Interviewer: The site on this DUF982 domain-containing protein is mostly helical, with nonpolar side chains lying among charged ones. How does a nanobody cover the greasy parts without stranding those charges away from water? Here are the sequences.

Target: MVATVIPVDFSTFWHLPVTIELAGRPQVQVCGPRDALRYLAENITHQYGPCYSRARRRCHAALRNQITAEDMRADFLAACVESDMRSR

Starting nanobody: QLQLVESGGGLVQAGGSMRLSCAASRNIDLLYMGWHRQAPGKQRELVAKIFLDLTNYADSVKGRFTISRDNTKNTVYLQMNSLKVEDTAVYYCAALDLSSAQYYWGQGTQVTVSS

In silico complex, binder last:
Amino acid sequence: MVATVIPVDFSTFWHLPVTIELAGRPQVQVCGPRDALRYLAENITHQYGPCYSRARRRCHAALRNQITAEDMRADFLAACVESDMRSR
Amino acid sequence: QLQLVESGGGLVQAGGSMRLSCAASRNIDLLYMGWHRQAPGKQRELVAKIFLDLTNYADSVKGRFTISRDNTKNTVYLQMNSLKVEDTAVYYCAALDLSSAQYYWGQGTQVTVSS
């Protein structure tokens, strides 16, 4: 069974946190750029793509207050979708 | 809001081919889109998905089905070849809008494969 990204409810750093559902594992809630950077480092460990690279850079930019947390939320989702597509 | 409208379903003999279309009400360049199907008495299952230039398929359809997109027509296609009776199902188009993180579904189109 392949990993699936499921969008989710309001929480702290993003108005709408991202809930990630992986087959055979508990749901993971990612609430902002710090959570996103940690998730990228821990769960996307090979077969890096352009969406992963952009999301990492944008997480760092958000943590340095160069962009808002909301600015990079879609970049994180794209990295998750890219990873899901490559992990088949 | 995003509206998805499936078309192209119908009756086809086993071994035949059919192409489904999913027309979106807006630009699909950055949508994560796919096809799901639900046979009578079974759970809805993923058939194929597409994001940018990446595609992925369920094992049961790999090599027989091809997902593609035409961004100028805001349409995603499912080309189904070498159809089997077990491919009989209602086929649904789905899309994830990354900006809103919301999932959207079409109403579905029936595909019936007769032996």
């Amino acid at each position: 069974m392949v990993a699936t990204v499921i969008p989710v409810d309001f929480s702290t750093f993003w108005h709408l946190p991202v809930t990630i559902e992986l087959a055979g594992r508990p749901q993971v809630q990612v609430c902002g750029p710090r959570d996103a950077l940690r998730y990228l480092a821990e769960n996307i460990t090979h077969q890096y793509g352009p969406c992963y690279s952009r999301a990492r850079r944008r997480c760092h930019a958000a943590l340095r207050n160069q962009i808002t947390a909301e600015d990079m939320r879609a970049d994180f989702l794209a990295a998750c979708v890219e990873s899901d597509m490559r992990s088949r | 809001q995003l509206q998805l409208v499936e078309s192209g379903g119908g009756l086809v003999q086993a071994g035949g081919s059919m192409r489904l279309s999913c027309a979106a009400s807006r630009n699909i360049d950055l949508l994560y889109m796919g096809w799901h199907r639900q046979a009578p008495g079974k759970q809805r299952e993923l058939v194929a998905k597409i994001f940018l230039d990446l595609t992925n398929y369920a094992d049961s359809v790999k090599g027989r089905f091809t997902i593609s997109r035409d961004n100028t027509k805001n349409t995603v296609y499912l080309q189904m070849n070498s159809l089997k009776v077990e491919d009989t199902a209602v086929y649904y188009c789905a899309a994830l809008d990354l900006s809103s993180a919301q999932y959207y579904w079409g109403q579905g189109t029936q595909v019936t494969v007769s032996s």

Designer: Every statement about binding here rests on a predicted interface, so structures and outcomes alike are computed rather than measured. Numbering runs sequentially along each chain, not by an antibody scheme. At the start, the binder's CDR2 loop gathers around target Met85, CDR1 reaches target Val81, Asp84 and Met85, and CDR3 lies against target Leu77 and Ala78.

Interviewer: The first step is Y103L, in CDR3, where the tyrosine has no lasting contact with the target. Does it leave affinity intact?

Designer: Yes, predicted affinity is about the same, and the start remains the working design. The pose shifts, but the leucine finds no steady contact either.

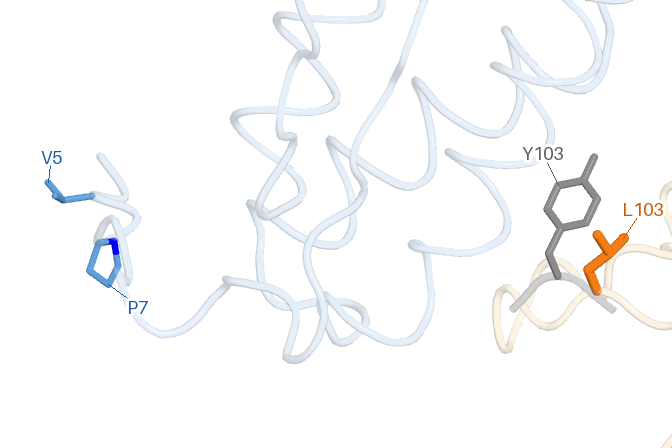
Y103L is shown with target Val5 and Pro7, with the old side chain in gray, the new one in orange and target residues in blue. The close-ups each come from a single predicted structure, whose polar contacts are dashed; the text counts only contacts that most of the models share.

Interviewer: Binder Ile50, in CDR2, only grazes target Met85. Does I50V improve binding, or is it a liability?

Designer: Neither; it is predicted to be neutral and is not kept. Valine grazes the same methionine, so the missing methyl group probably contributes little.

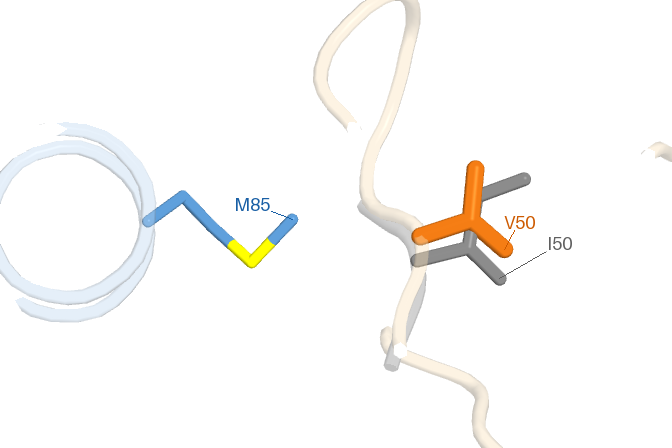
I50V is shown beside target Met85.

Interviewer: In CDR2, Leu54 rests against target Glu82, Met85 and Arg86, while Asn56 touches target Met85 and Arg88 and hydrogen-bonds to the methionine's backbone. Does L54Q/N56Q give the target a stronger partner?

Designer: No, a far weaker one in the prediction. No reliable pose emerges, so there are no new contacts to interpret, and neither edit can be singled out.

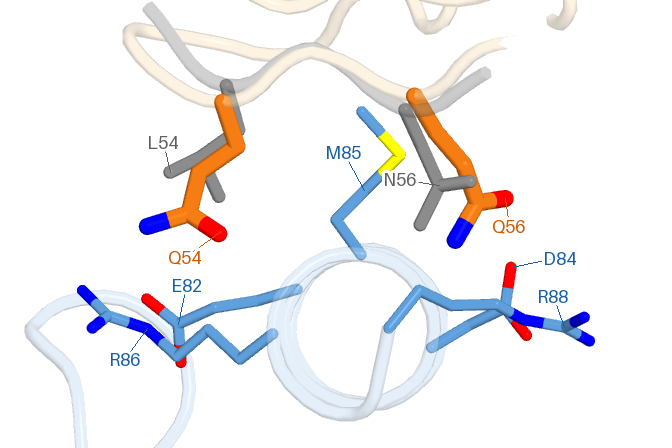
L54Q/N56Q is shown with target Glu82, Asp84, Met85, Arg86 and Arg88.

Interviewer: N56K changes only that asparagine, with its bond to the target's Met85 backbone. Does affinity survive?

Designer: Predicted affinity actually increases, and this becomes the working design. Binder Lys56 still lies against target Met85, and it hydrogen-bonds to the backbones of target Asp84 and Ser87 and to the serine's side chain. Its length probably lets the amino group reach oxygens exposed where the helix ends.

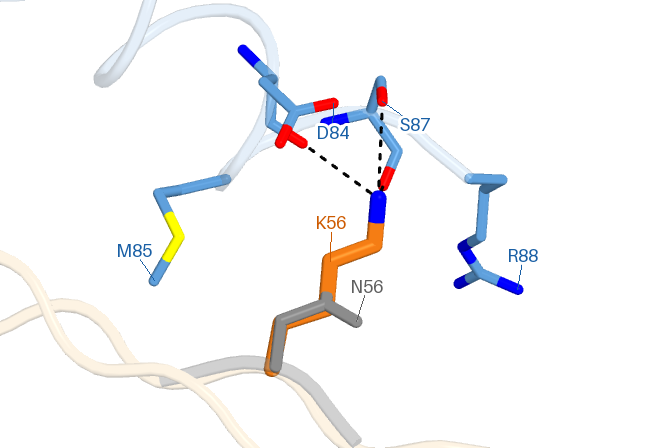
N56K is shown with target Asp84, Met85, Ser87 and Arg88.

Interviewer: Binder Leu98, in CDR3, covers target Leu77 and Ala78. Is L98N an improvement or a liability?

Designer: A large predicted liability, so leucine stays. The binder can no longer be placed with confidence. Asparagine is close to leucine in size, but its polar amide is probably a poor match for that nonpolar patch.

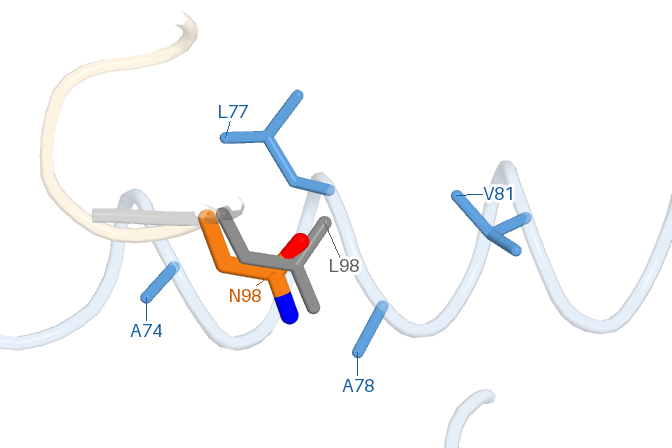
L98N is shown with target Ala74, Leu77, Ala78 and Val81.

Interviewer: Lys49, in CDR2, forms a salt bridge with target Asp84 and leans on Met85. Ala101, in CDR3, brushes target Arg73 and Leu77. Does K49V/A101I make a stronger partner?

Designer: No, the modelled partner is weaker. Binder Val49 retains contact with target Met85, and the isoleucine settles against target Arg73 and Leu77. But the salt bridge disappears, as do the hydrogen bonds from binder Tyr32 to target Asp84 and from binder Lys56 to the target's Ser87 backbone. Those polar losses may explain the drop, though either edit could contribute.

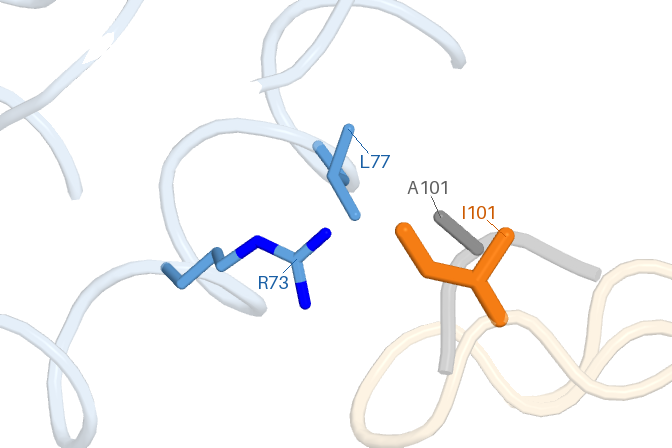
A101I is shown with target Arg73 and Leu77.

Interviewer: In CDR1, Leu30 has no steady contact, while Tyr32 lies over target Val81 and Met85 and hydrogen-bonds to Asp84. Does L30N/Y32A leave affinity intact?

Designer: Computed affinity actually rises, and both edits join the working design. Binder Asn30 makes no lasting contact, and Ala32 only skims target Val81. The contacts do not explain the gain, and the credit cannot be divided between the edits.

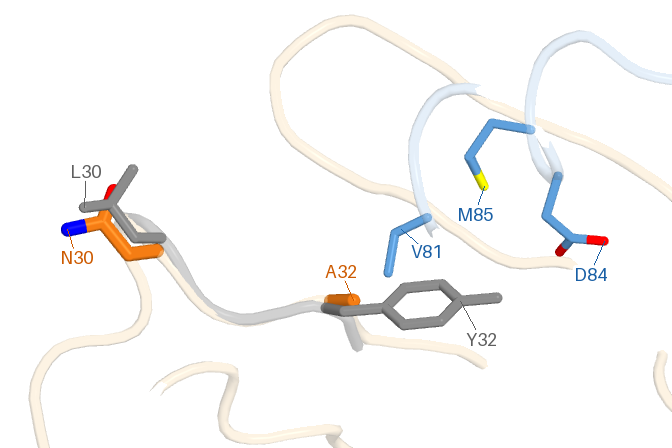
L30N/Y32A is shown with target Val81, Asp84 and Met85.

Interviewer: Thr55, in CDR2, grazes target Met85, and its neighbour Lys56 bonds to target Asp84 and Ser87. Does T55D/K56S help binding or hurt it?

Designer: It hurts predicted binding and is set aside. Binder Asp55 still grazes the methionine, while Ser56 just reaches target Met85 and Arg88. Serine is probably too short to make the lysine's hydrogen bonds, although the added acid may also matter.

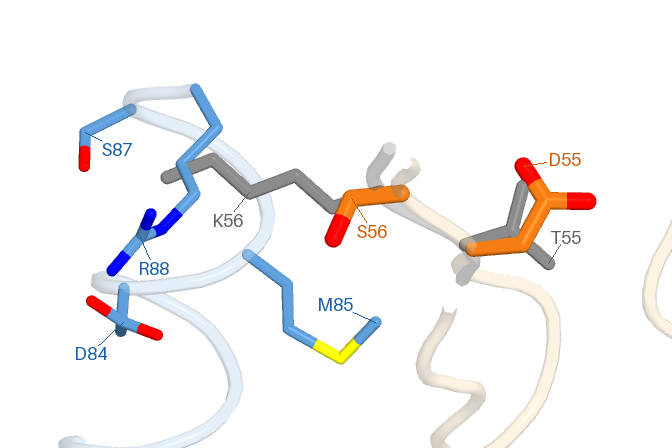
T55D/K56S is shown with target Asp84, Met85, Ser87 and Arg88.

Interviewer: Binder Leu54 spans target Glu82, Met85 and Arg86, and binder Ala101 now sits against target Leu77. Would L54H/A101E offer a stronger partner than the working design?

Designer: No, a much weaker one is predicted. The histidine keeps target Met85 and Arg86 but loses Glu82. The glutamate touches target Leu77 and forms a salt bridge with Arg73, while binder Leu98 loses its hold on Leu77. The lost packing may outweigh the new charge pair.

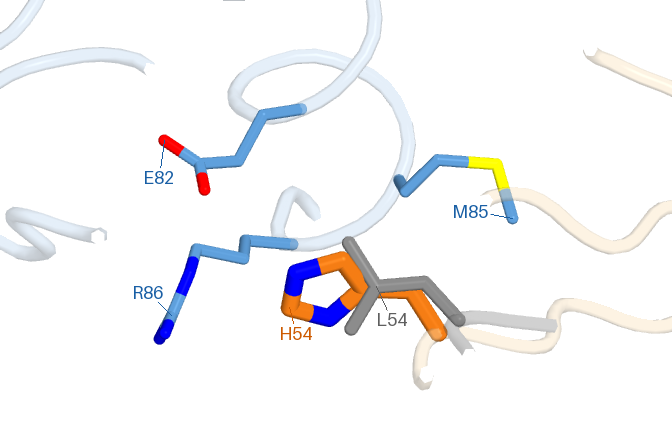
L54H is shown with target Glu82, Met85 and Arg86.

Interviewer: Binder Ala32 skims target Val81, and Ser100, in CDR3, skims target Arg73. Is affinity preserved with A32I/S100A?

Designer: No, predicted affinity drops sharply. The isoleucine presses against target Val81, and binder Ala100 has no steady contact. Binder Lys56 gains a salt bridge with target Asp84 but loses its bond to the Ser87 backbone. Bulk at position 32 might disturb that arrangement, but the serine's removal could also be responsible.

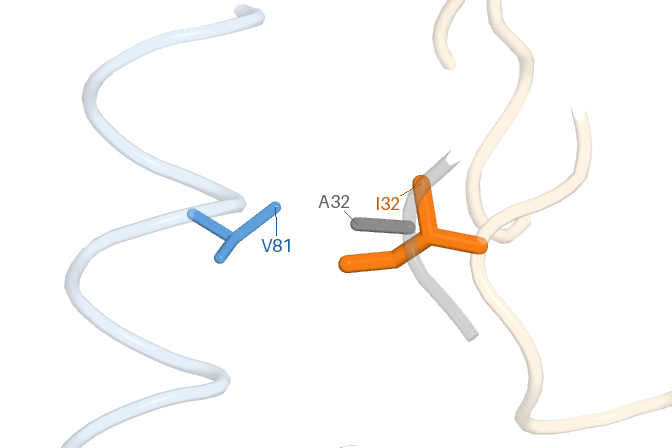
A32I is shown beside target Val81.

Interviewer: T55E/K56D replaces the threonine near target Met85 and the lysine bonded to target Asp84 and Ser87. Does it improve binding, or is it a liability?

Designer: It is a predicted liability. Binder Glu55 hardly meets the methionine, while Asp56 contacts target Arg88 and forms a salt bridge with it. That pairing at the chain's tip seems a poor trade for the lysine's hydrogen bonds, though again position 55 changes too.

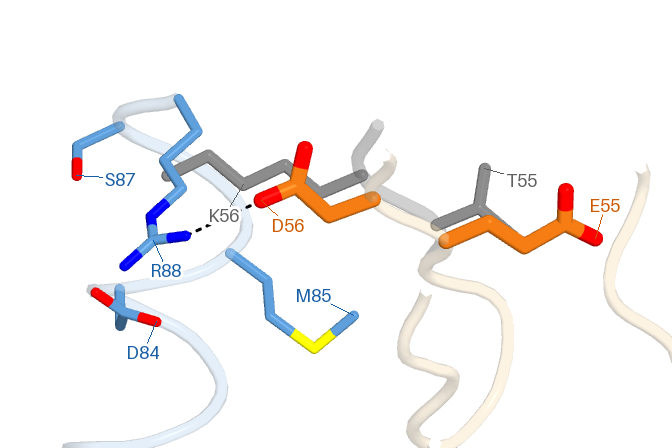
T55E/K56D is shown with target Asp84, Met85, Ser87 and Arg88.

Interviewer: Binder Ala101 rests on target Leu77. Could you say whether A101K alone gives a stronger partner?

Designer: It gives a weaker one, as modelled. Lysine keeps that contact and adds none. Its size may be awkward here, and its positive charge may be unwelcome near target Arg73.

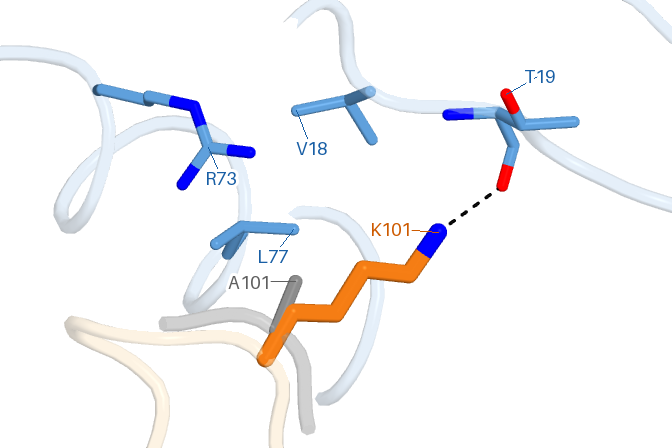
A101K is shown with target Val18, Thr19, Arg73 and Leu77.

Interviewer: Binder Ala32 and Thr55 lightly touch target Val81 and Met85, respectively. Does affinity hold with A32Y/T55I?

Designer: No, computed affinity drops. The restored tyrosine lies against target Val81 and hydrogen-bonds to Asp84, while binder Ile55 remains at the fringe of the methionine. This fits a preference for a small residue at position 32, although the paired edit prevents a firm conclusion.

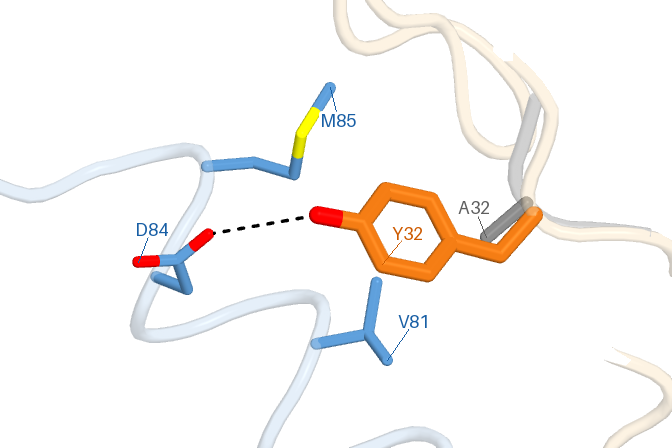
A32Y is shown with target Val81, Asp84 and Met85.

Interviewer: A101V returns to the alanine against target Leu77. Is it a benefit or a liability?

Designer: A liability in the prediction, so alanine stays. Valine contacts both target Arg73 and Leu77. Since an uncharged replacement also loses ground, size is a likelier common cause than charge at this position.

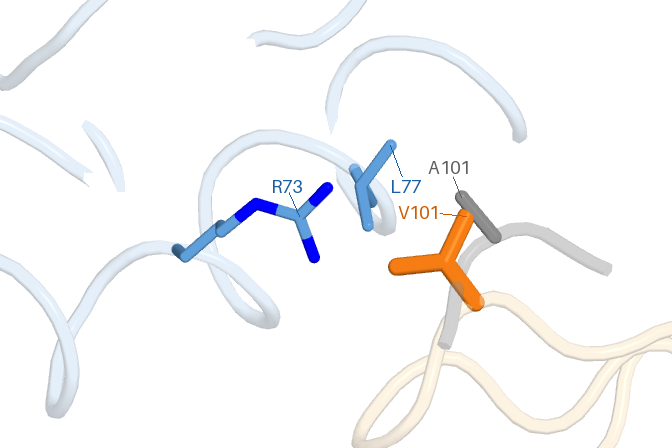
A101V is shown with target Arg73 and Leu77.

Interviewer: Binder Thr55 brushes target Met85, and binder Leu98 covers target Leu77 and Ala78. Does T55S/L98Y give the target a stronger partner?

Designer: No, it is expected to be weaker. Both new side chains keep those contacts, but binder Leu54 parts from target Glu82. The larger ring may change how the binder sits along the helix, though the serine's role is not separated out.

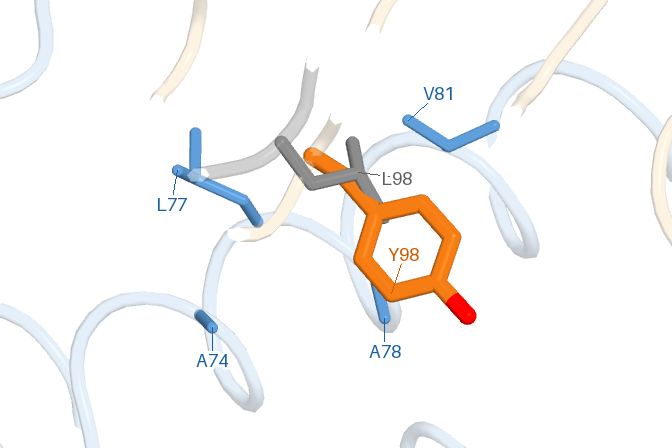
L98Y is shown with target Ala74, Leu77, Ala78 and Val81.

Interviewer: Binder Leu54 touches target Glu82, Met85 and Arg86, and Ser99, in CDR3, has a backbone hydrogen bond with target Arg73. Does L54T/S99D leave affinity intact?

Designer: Yes, predicted affinity is about level, and the working design is unchanged. Threonine retains only target Met85, and aspartate keeps the backbone bond. Leucine's wider reach may be dispensable, unless the aspartate compensates for its loss.

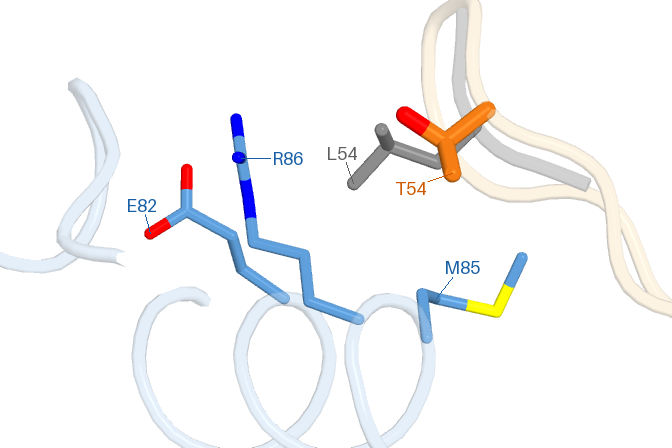
L54T is shown with target Glu82, Met85 and Arg86.

Interviewer: S99L/Y103T replaces that serine, bonded to target Arg73, and the CDR3 tyrosine with no steady contact. Does it improve binding, or is it a liability?

Designer: It improves predicted binding, and both edits are kept. Binder Leu99 preserves the backbone bond, and Thr103 has no lasting contact with the target. With the contacts unchanged, both the cause and the responsible edit remain unclear.

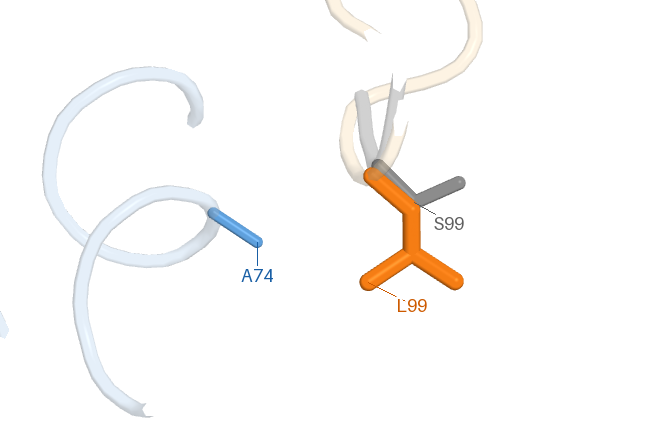
S99L is shown beside target Ala74.

Interviewer: Which design ranks highest overall?

Designer: That one, carrying L30N/Y32A/N56K/S99L/Y103T. It is predicted to bind far better than the start, with moderate confidence in the modelled interface.

Its sequence: QLQLVESGGGLVQAGGSMRLSCAASRNIDNLAMGWHRQAPGKQRELVAKIFLDLTKYADSVKGRFTISRDNTKNTVYLQMNSLKVEDTAVYYCAALDLLSAQTYWGQGTQVTVSS

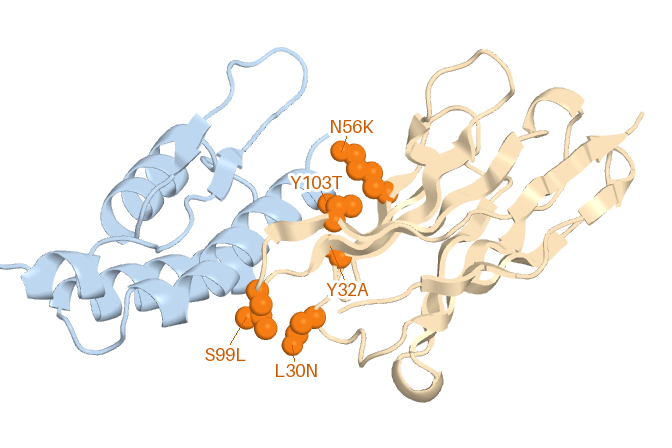
The whole final complex is shown with the target in pale blue, the binder in pale orange and the side chains that differ from the start as orange spheres.

Interviewer: What does this target want from a binder?

Designer: The predictions favor nonpolar cover along the helix, with lysines at its end. Binder Leu98 covers target Leu77 and Ala78. Binder Phe51, which no step varies, lies against target Cys51, Ala78, Val81, Glu82 and Met85. Binder Leu54 extends the cover to target Arg86, although threonine is tolerated there alongside S99D. Binder Lys49 pairs with target Asp84, and binder Lys56, the only gain traced to a single edit, hydrogen-bonds to target Asp84 and Ser87. At position 99, the backbone bond with target Arg73 persists with serine, aspartate or leucine.

The predictions also favor alanine at binder position 101 and, less certainly, at 32. They argue against asparagine at 98 and, from paired edits only, against tyrosine there, glutamine or histidine at 54, and giving up either lysine. They offer no support for trading existing packing or hydrogen bonds for a salt bridge to target Arg73 or Arg88.